User: A tryptophan lies in a loop of this target, a peptide-methionine (R)-S-oxide reductase from Pseudomonadota. I have a 77-residue minibinder for it.

Target: MLRQLNLNDEHRNGTFSCAGCEQRLFSSTTKFDSGTGWPSFWQPLDHAVDTLEDRSFGMRRTAVNCSNCGGHLGHVFDDGPRPTGLRYCMNGVAMRFTPQA

Starting binder: GPRLPPPPAGLSLEERIAWYRERLEEMKRDPEAFAALSERDLHDFADYAEFFSERERREFQEVLERMKAALERARAQ

The predicted pose of the binder on its target:
């Protein structure tokens, strides 16, 4: 049975990094409970991600990729909390968590 | 109209994916009953559907098209 990293229930202080290239992506300080089952953030670290249009399923979503390696991380929506109003809905298996010492 | 309740709390990722597969089967049987699902519900569904098989992803897209058509028919009246 494959072990899956959910990260939705990760509540410790620390940093979420790209699983592919280890670039830092999100601080735990921007993480919030969105009720979706996906780890969610209202802001990435500066310059950490790129966005592009995703037309899958006949829908229009904004995909989020690691700015360093291009790895797909998830999607961003405009239904998030203040201050940004954004919800970065990330695939936990695309990231790794490093707790703050 | 019917709503898509959230999956039960405490499910693993695999269990949440399976829960959405079951919802897909319900939507396939009666797309009109689900035509009023919110945009957020549909986007959340699509995030899990990325883990579906290629066949199931096509079925999801087809169901979404049928739901849109049902809404358009209702609005034309």
């Amino acid at each position: 049975m494959l072990r899956q990293l959910n990260l939705n229930d990760e509540h410790r202080n620390g940093t979420f990094s790209c699983a592919g290239c280890e670039q830092r992506l999100f601080s735990s300080t921007t993480k919030f409970d969105s009720g979706t089952g996906w780890p969610s953030f209202w802001q990435p670290l500066d310059h950490a991600v790129d966005t592009l249009e995703d037309r899958s399923f006949g829908m229009r979503r904004t995909a989020v990729n690691c700015s360093n390696c291009g790895g797909h991380l998830g999607h961003v929506f405009d239904d998030g909390p203040r201050p940004t109003g954004l919800r970065y809905c990330m695939n936990g298996v695309a990231m790794r968590f490093t707790p703050q010492a | 109209g019917p709503r898509l309740p959230p999956p039960p709390a405490g499910l693993s990722l695999e269990e949440r994916i399976a829960w959405y597969r079951e919802r897909l089967e319900e939507m396939k049987r009666d797309p009109e009953a689900f035509a009023a699902l919110s945009e957020r519900d549909l986007h959340d569904f699509a995030d899990y559907a990325e883990f579906f098989s290629e066949r199931e992803r096509r079925e999801f897209q087809e169901v979404l098209e049928r739901m849109k058509a049902a809404l358009e028919r209702a609005r034309a009246q």

Expert: Every structure and binding change here is a computational prediction, not an observation. Substitutions are in the binder, and each mutant is compared with the reference, the best design so far.

User: The start has no reliable pose, so its contacts are unknown. Does binding get worse or better with R16E, R40P, H43D and R57Q?

Expert: Worse, the model predicts. The pose stays unresolved, so no contacts explain it.

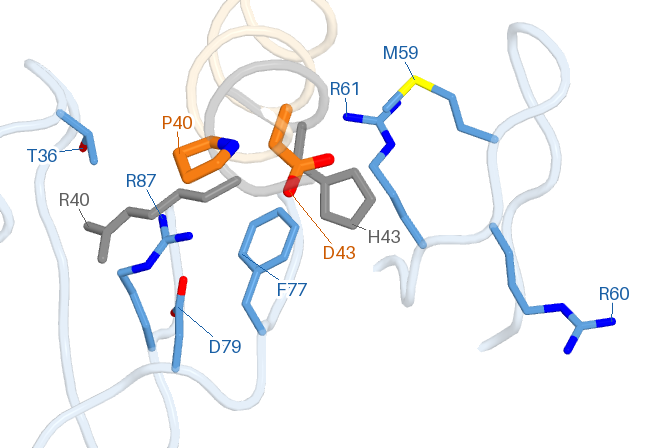
H43D and R40P with target R61, F77 and D79; old side chains are gray, new ones orange and target residues blue. Dashes in these pictures mark polar contacts in a single prediction; the text follows the consensus of the predictions, so the two can differ.

User: Does the start bind better with D47M and Q61T?

Expert: Yes, far better in the prediction, and this becomes the reference. M47, on helix 3, nestles against target W38, H75 and C89, while T61, on helix 4, meets target F57. Methionine plausibly suits that largely nonpolar patch better than a charged aspartate, though T61 may contribute too.

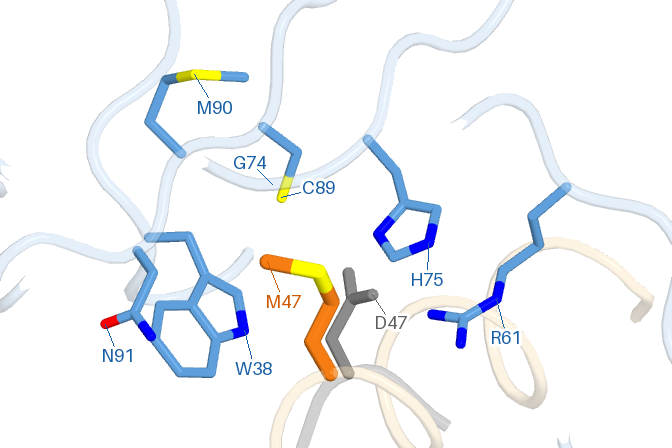
D47M with target W38, H75 and C89.

User: Binder A49 touches target F57, and F51 touches target L2 and W38. Tag A49F with F51P: better, worse or tie.

Expert: Predicted far worse, with no dependable pose. Proline may disrupt helix 3, and phenylalanine may crowd F57.

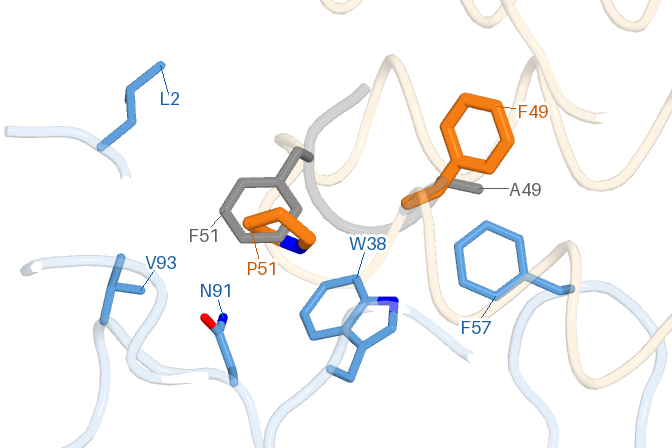
F51P and A49F with target L2, W38 and F57.

User: E14 grazes target M1 and L2, and M47 occupies the W38 patch. How would E14F with M47F shift binding?

Expert: It is expected to weaken greatly. F47 adds target G74 and F77, but F14 finds no lasting partner and binder F60 loses target M59. The rigid ring may fit poorly despite touching more.

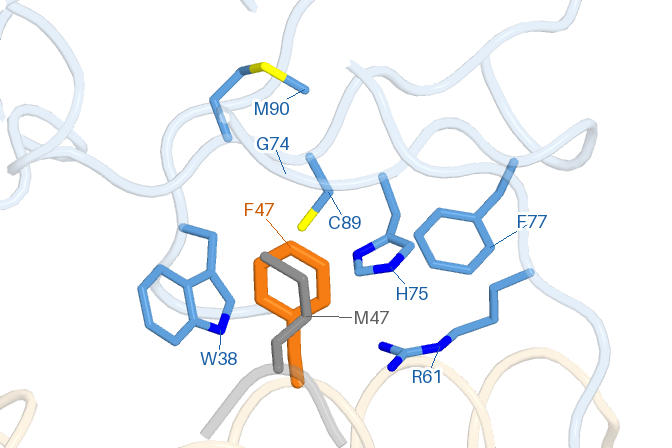
M47F with target W38, G74, H75 and F77.

User: I17 brushes target L2, and L64 rests on target M59. After I17Y and L64K, how is binding?

Expert: Predicted weaker. Y17 settles on L2 and K64 keeps M59, but binder L13, D44 and F60 lose contact with target W38, T36 and M59, respectively. Lysine's charge may suit M59 poorly.

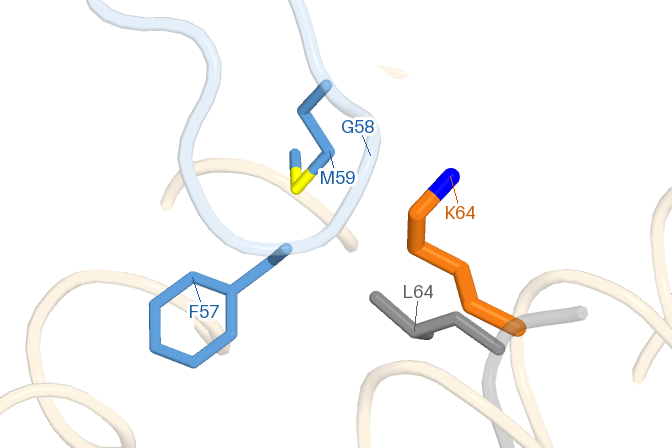
L64K with target G58 and M59.

User: D44 touches target T36 and forms a salt bridge with target R87; T61 touches target F57. True or false: D44H with T61R ties the reference.

Expert: False; predicted binding is far worse, and the pose becomes uncertain. Removing the acid opposite R87 is one plausible cause.

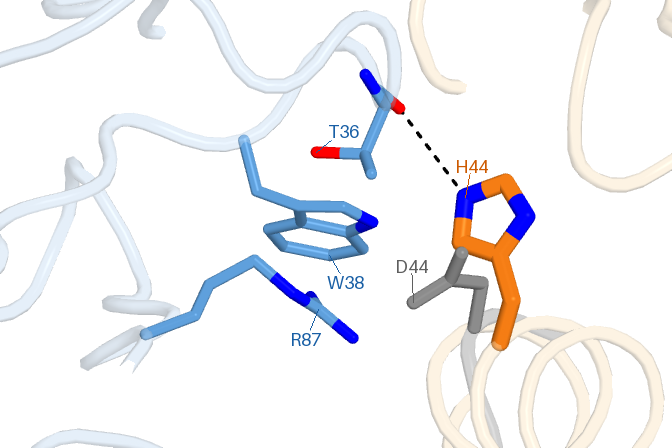
D44H with target T36 and R87.

User: R40 hydrogen-bonds to the backbone of target S34 and pairs with target D79, though near the like-charged R87. Y48 hydrogen-bonds to target T36's backbone and leans on W38. Is R40V with Y48F worse or better?

Expert: Worse, by prediction. V40 only skims D79, and F48 keeps W38 but lacks the hydroxyl. Losing the salt bridge and both backbone bonds probably hurts.

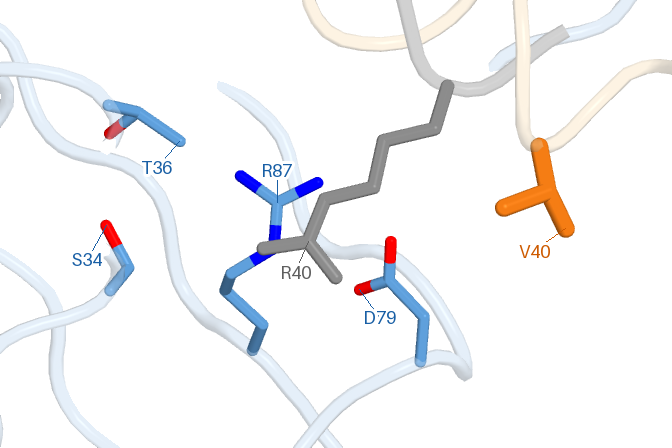
R40V with target S34, D79 and R87.

User: E14 and I17 graze target L2, while M47 and Y48 adjoin target W38. Do E14D, I17L, M47Y and Y48L improve binding?

Expert: No, it is modelled as far worse, without a credible pose. Tyrosine may be too bulky at 47, and L48 gives up the hydroxyl and ring.

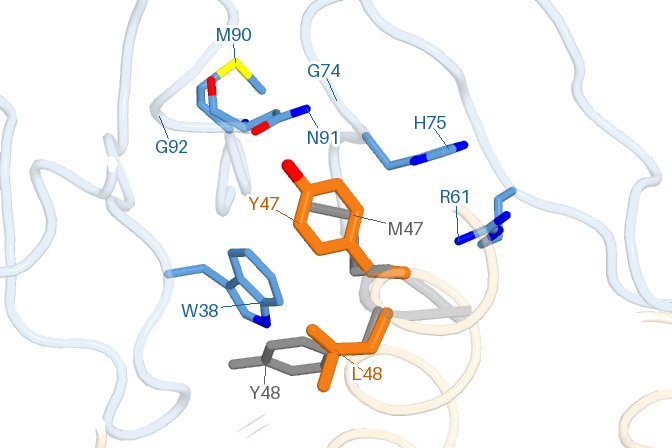
M47Y and Y48L with target W38 and H75.

User: H43 touches target M59, R61 and F77; D44 pairs with target R87; M47 and T61 meet target W38 and F57. How would you tag H43L, D44R, M47D and T61Q?

Expert: Predicted far worse, with no trustworthy pose. This undoes the earlier winning pair, and R44 would probably repel R87.

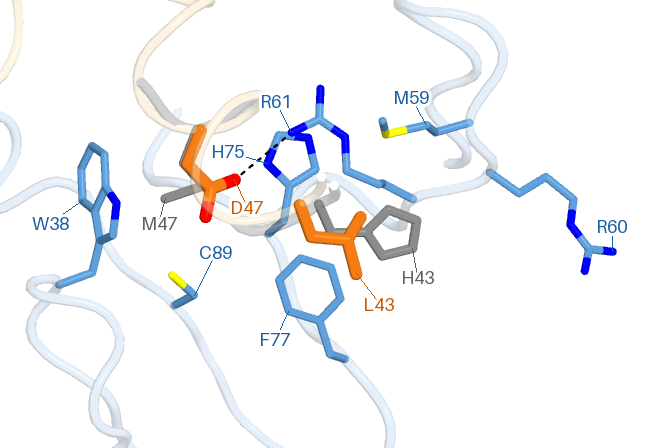
M47D and H43L with target W38, R61 and F77.

User: E14 brushes the target's first residues, and L64 touches target M59. How would E14Q with L64Y shift binding?

Expert: The model expects it to strengthen, making this the reference. Q14 still only grazes target L2, while Y64 covers target G58 as well as M59. The broader ring may explain the gain, but it is not isolated.

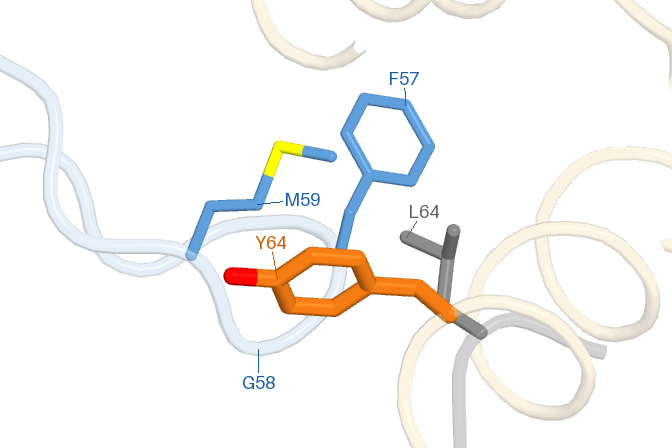
L64Y with target G58 and M59.

User: In this reference, L13 contacts target W38, F51 just grazes it, I17 has no steady partner, and R57 lies against target F57. How is binding after L13G, I17H, F51L and R57K?

Expert: Predicted stronger, so all four carry forward. L51 reaches target L2, Q4 and W38, H17 meets L2, K57 keeps F57, and G13 only skims L2 and L5. Binder Q14 also settles on L2, and R16 touches target T36 and hydrogen-bonds to G35's backbone. The smaller residues may let helix 1 seat more closely.

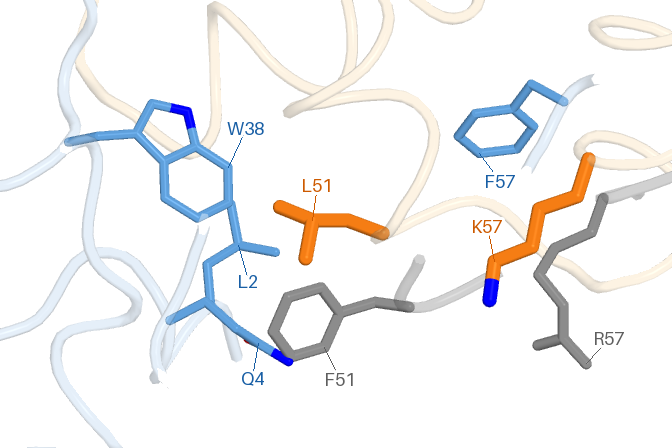
F51L and R57K with target L2, Q4, W38 and F57.

User: L42 touches target M59, and E65 brushes target F57 and G58. True or false: L42A with E65N changes little.

Expert: False; computed binding is far worse. A42 scarcely reaches M59, N65 has no lasting contact, and binder Q14 and R16 lose their hold. Alanine probably leaves M59 less covered.

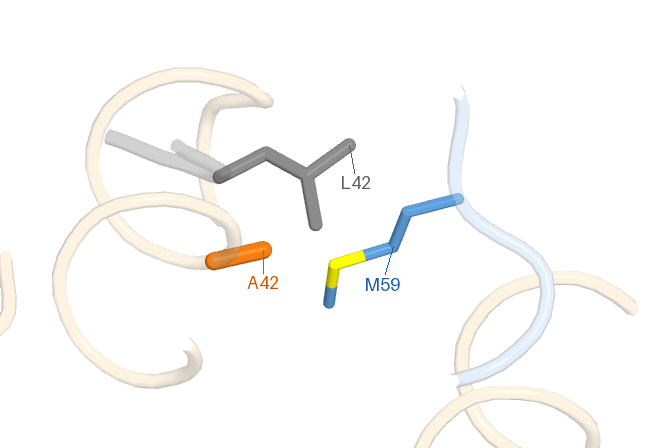
L42A with target M59.

User: L51 spans target L2, Q4 and W38, and T61 meets target F57. Is L51V with T61F worse or better?

Expert: Far worse, according to the model, and the pose shifts. V51 keeps only W38, and F61 adds target G58. Binder R16 moves from G35 and T36 to W38, which Y20 now hydrogen-bonds. Valine may be too short, or phenylalanine may displace the binder.

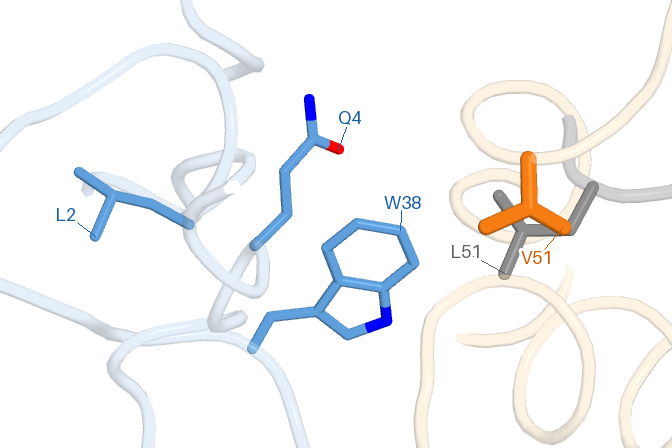
L51V with target L2, Q4 and W38.

User: R40 holds target S34 and D79, M47 and L51 flank target W38, and K57 touches target F57. Do R40S, M47V, L51I and K57V improve binding?

Expert: No, the prediction is far worse, with the pose in doubt. Serine cannot form the salt bridge, and three beta-branched residues may strain the helices.

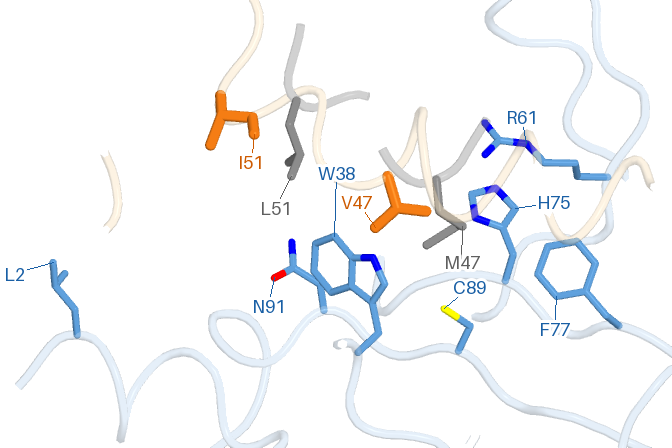
M47V and L51I with target L2, W38 and H75.

User: A46 sits against target F57, M59 and R61, and M47 against target W38, H75, F77 and C89. Which tag fits A46L with M47D?

Expert: Predicted far worse, with no settled pose. Leucine may overfill the space at 46, and burying aspartate is probably costly.

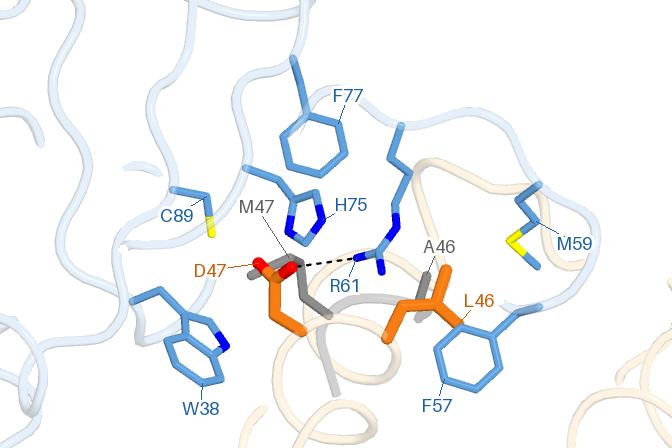
M47D and A46L with target W38, F57 and M59.

User: E50 touches target F57 and pairs with target R61, though close to the acidic D54. M47 fills its usual patch. How would M47I with E50K shift binding?

Expert: Predicted binding falls sharply, and no clear pose remains. Lysine might suit D54 but would repel R61, and isoleucine lacks methionine's reach.

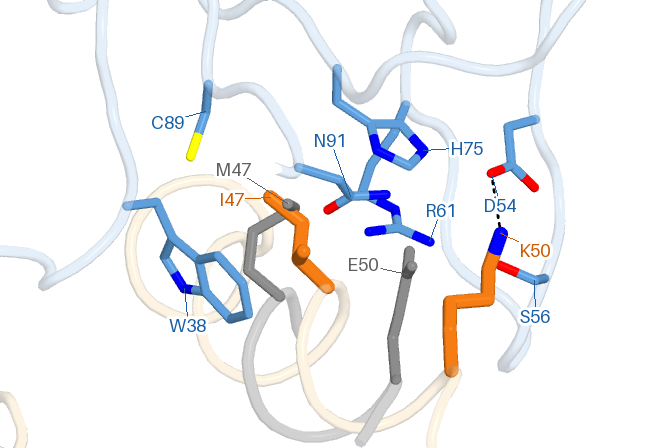
M47I and E50K with target W38, D54 and R61.

User: K68 hydrogen-bonds to the backbone of target G58; R40, A46 and M47 meet target D79, M59 and W38, respectively. How is binding after R40G, A46M, M47Q and K68P?

Expert: Expected to be much weaker, with no convincing pose. G40 and P68 cannot make those side-chain bonds, M46 may be too large, and Q47 too polar.

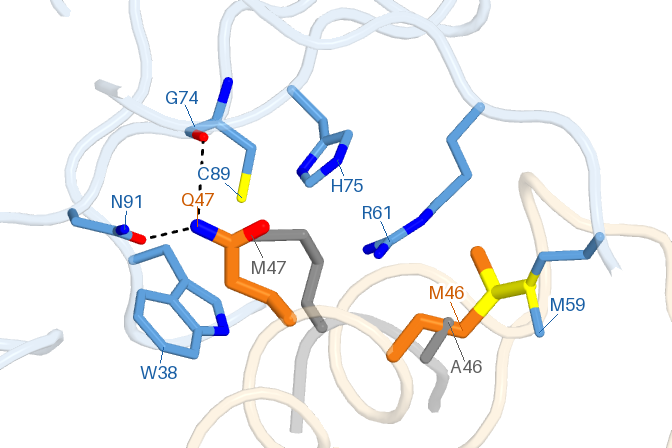
M47Q and A46M with target W38, M59 and H75.

User: K57 lies against target F57, which E65 grazes. True or false: K57R with E65S ties the reference.

Expert: False; it is predicted far worse. R57 keeps F57 and S65 has no steady partner, which hardly explains the drop. Binder Q14 and R16 again lose their contacts, as in the other E65 mutant, so that glutamate may matter indirectly.

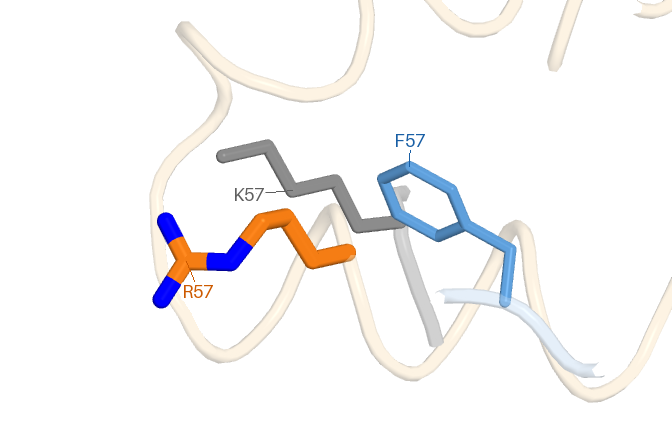
K57R with target F57.

User: Which design is best overall, and what does this target want?

Expert: The best carries L13G, E14Q, I17H, D47M, F51L, R57K, Q61T and L64Y. It has a confidently modelled interface and is predicted to bind far better than the start.

Final binder: GPRLPPPPAGLSGQERHAWYRERLEEMKRDPEAFAALSERDLHDFAMYAELFSEREKREFTEVYERMKAALERARAQ

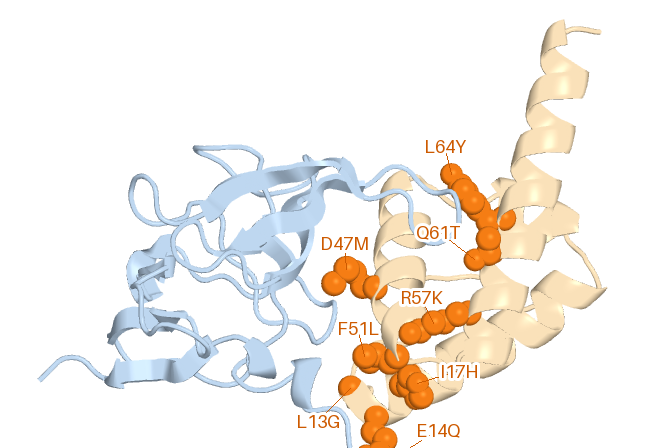
The final complex, target pale blue and binder pale orange, with substituted side chains as orange spheres.

The predictions favor a flexible, nonpolar methionine at binder position 47, against target W38, H75, F77 and C89, with Y48 and L51 also on W38. Around target F57 and M59, they favor small residues at 46, 49 and 61, leucine at 42 and tyrosine at 64.

They also favor complementary charges: binder R40 for target D79, D44 for R87 and E50 for R61. Binder R16, R40, Y48 and K68 supply hydrogen bonds to the target's loop backbones.

Substitutions always came in groups, so these single-position preferences are inferences. The predictions argue against replacing M47 or E65, adding bulk at 46, 49 or 61, removing the salt bridges, and putting proline into the interface helices.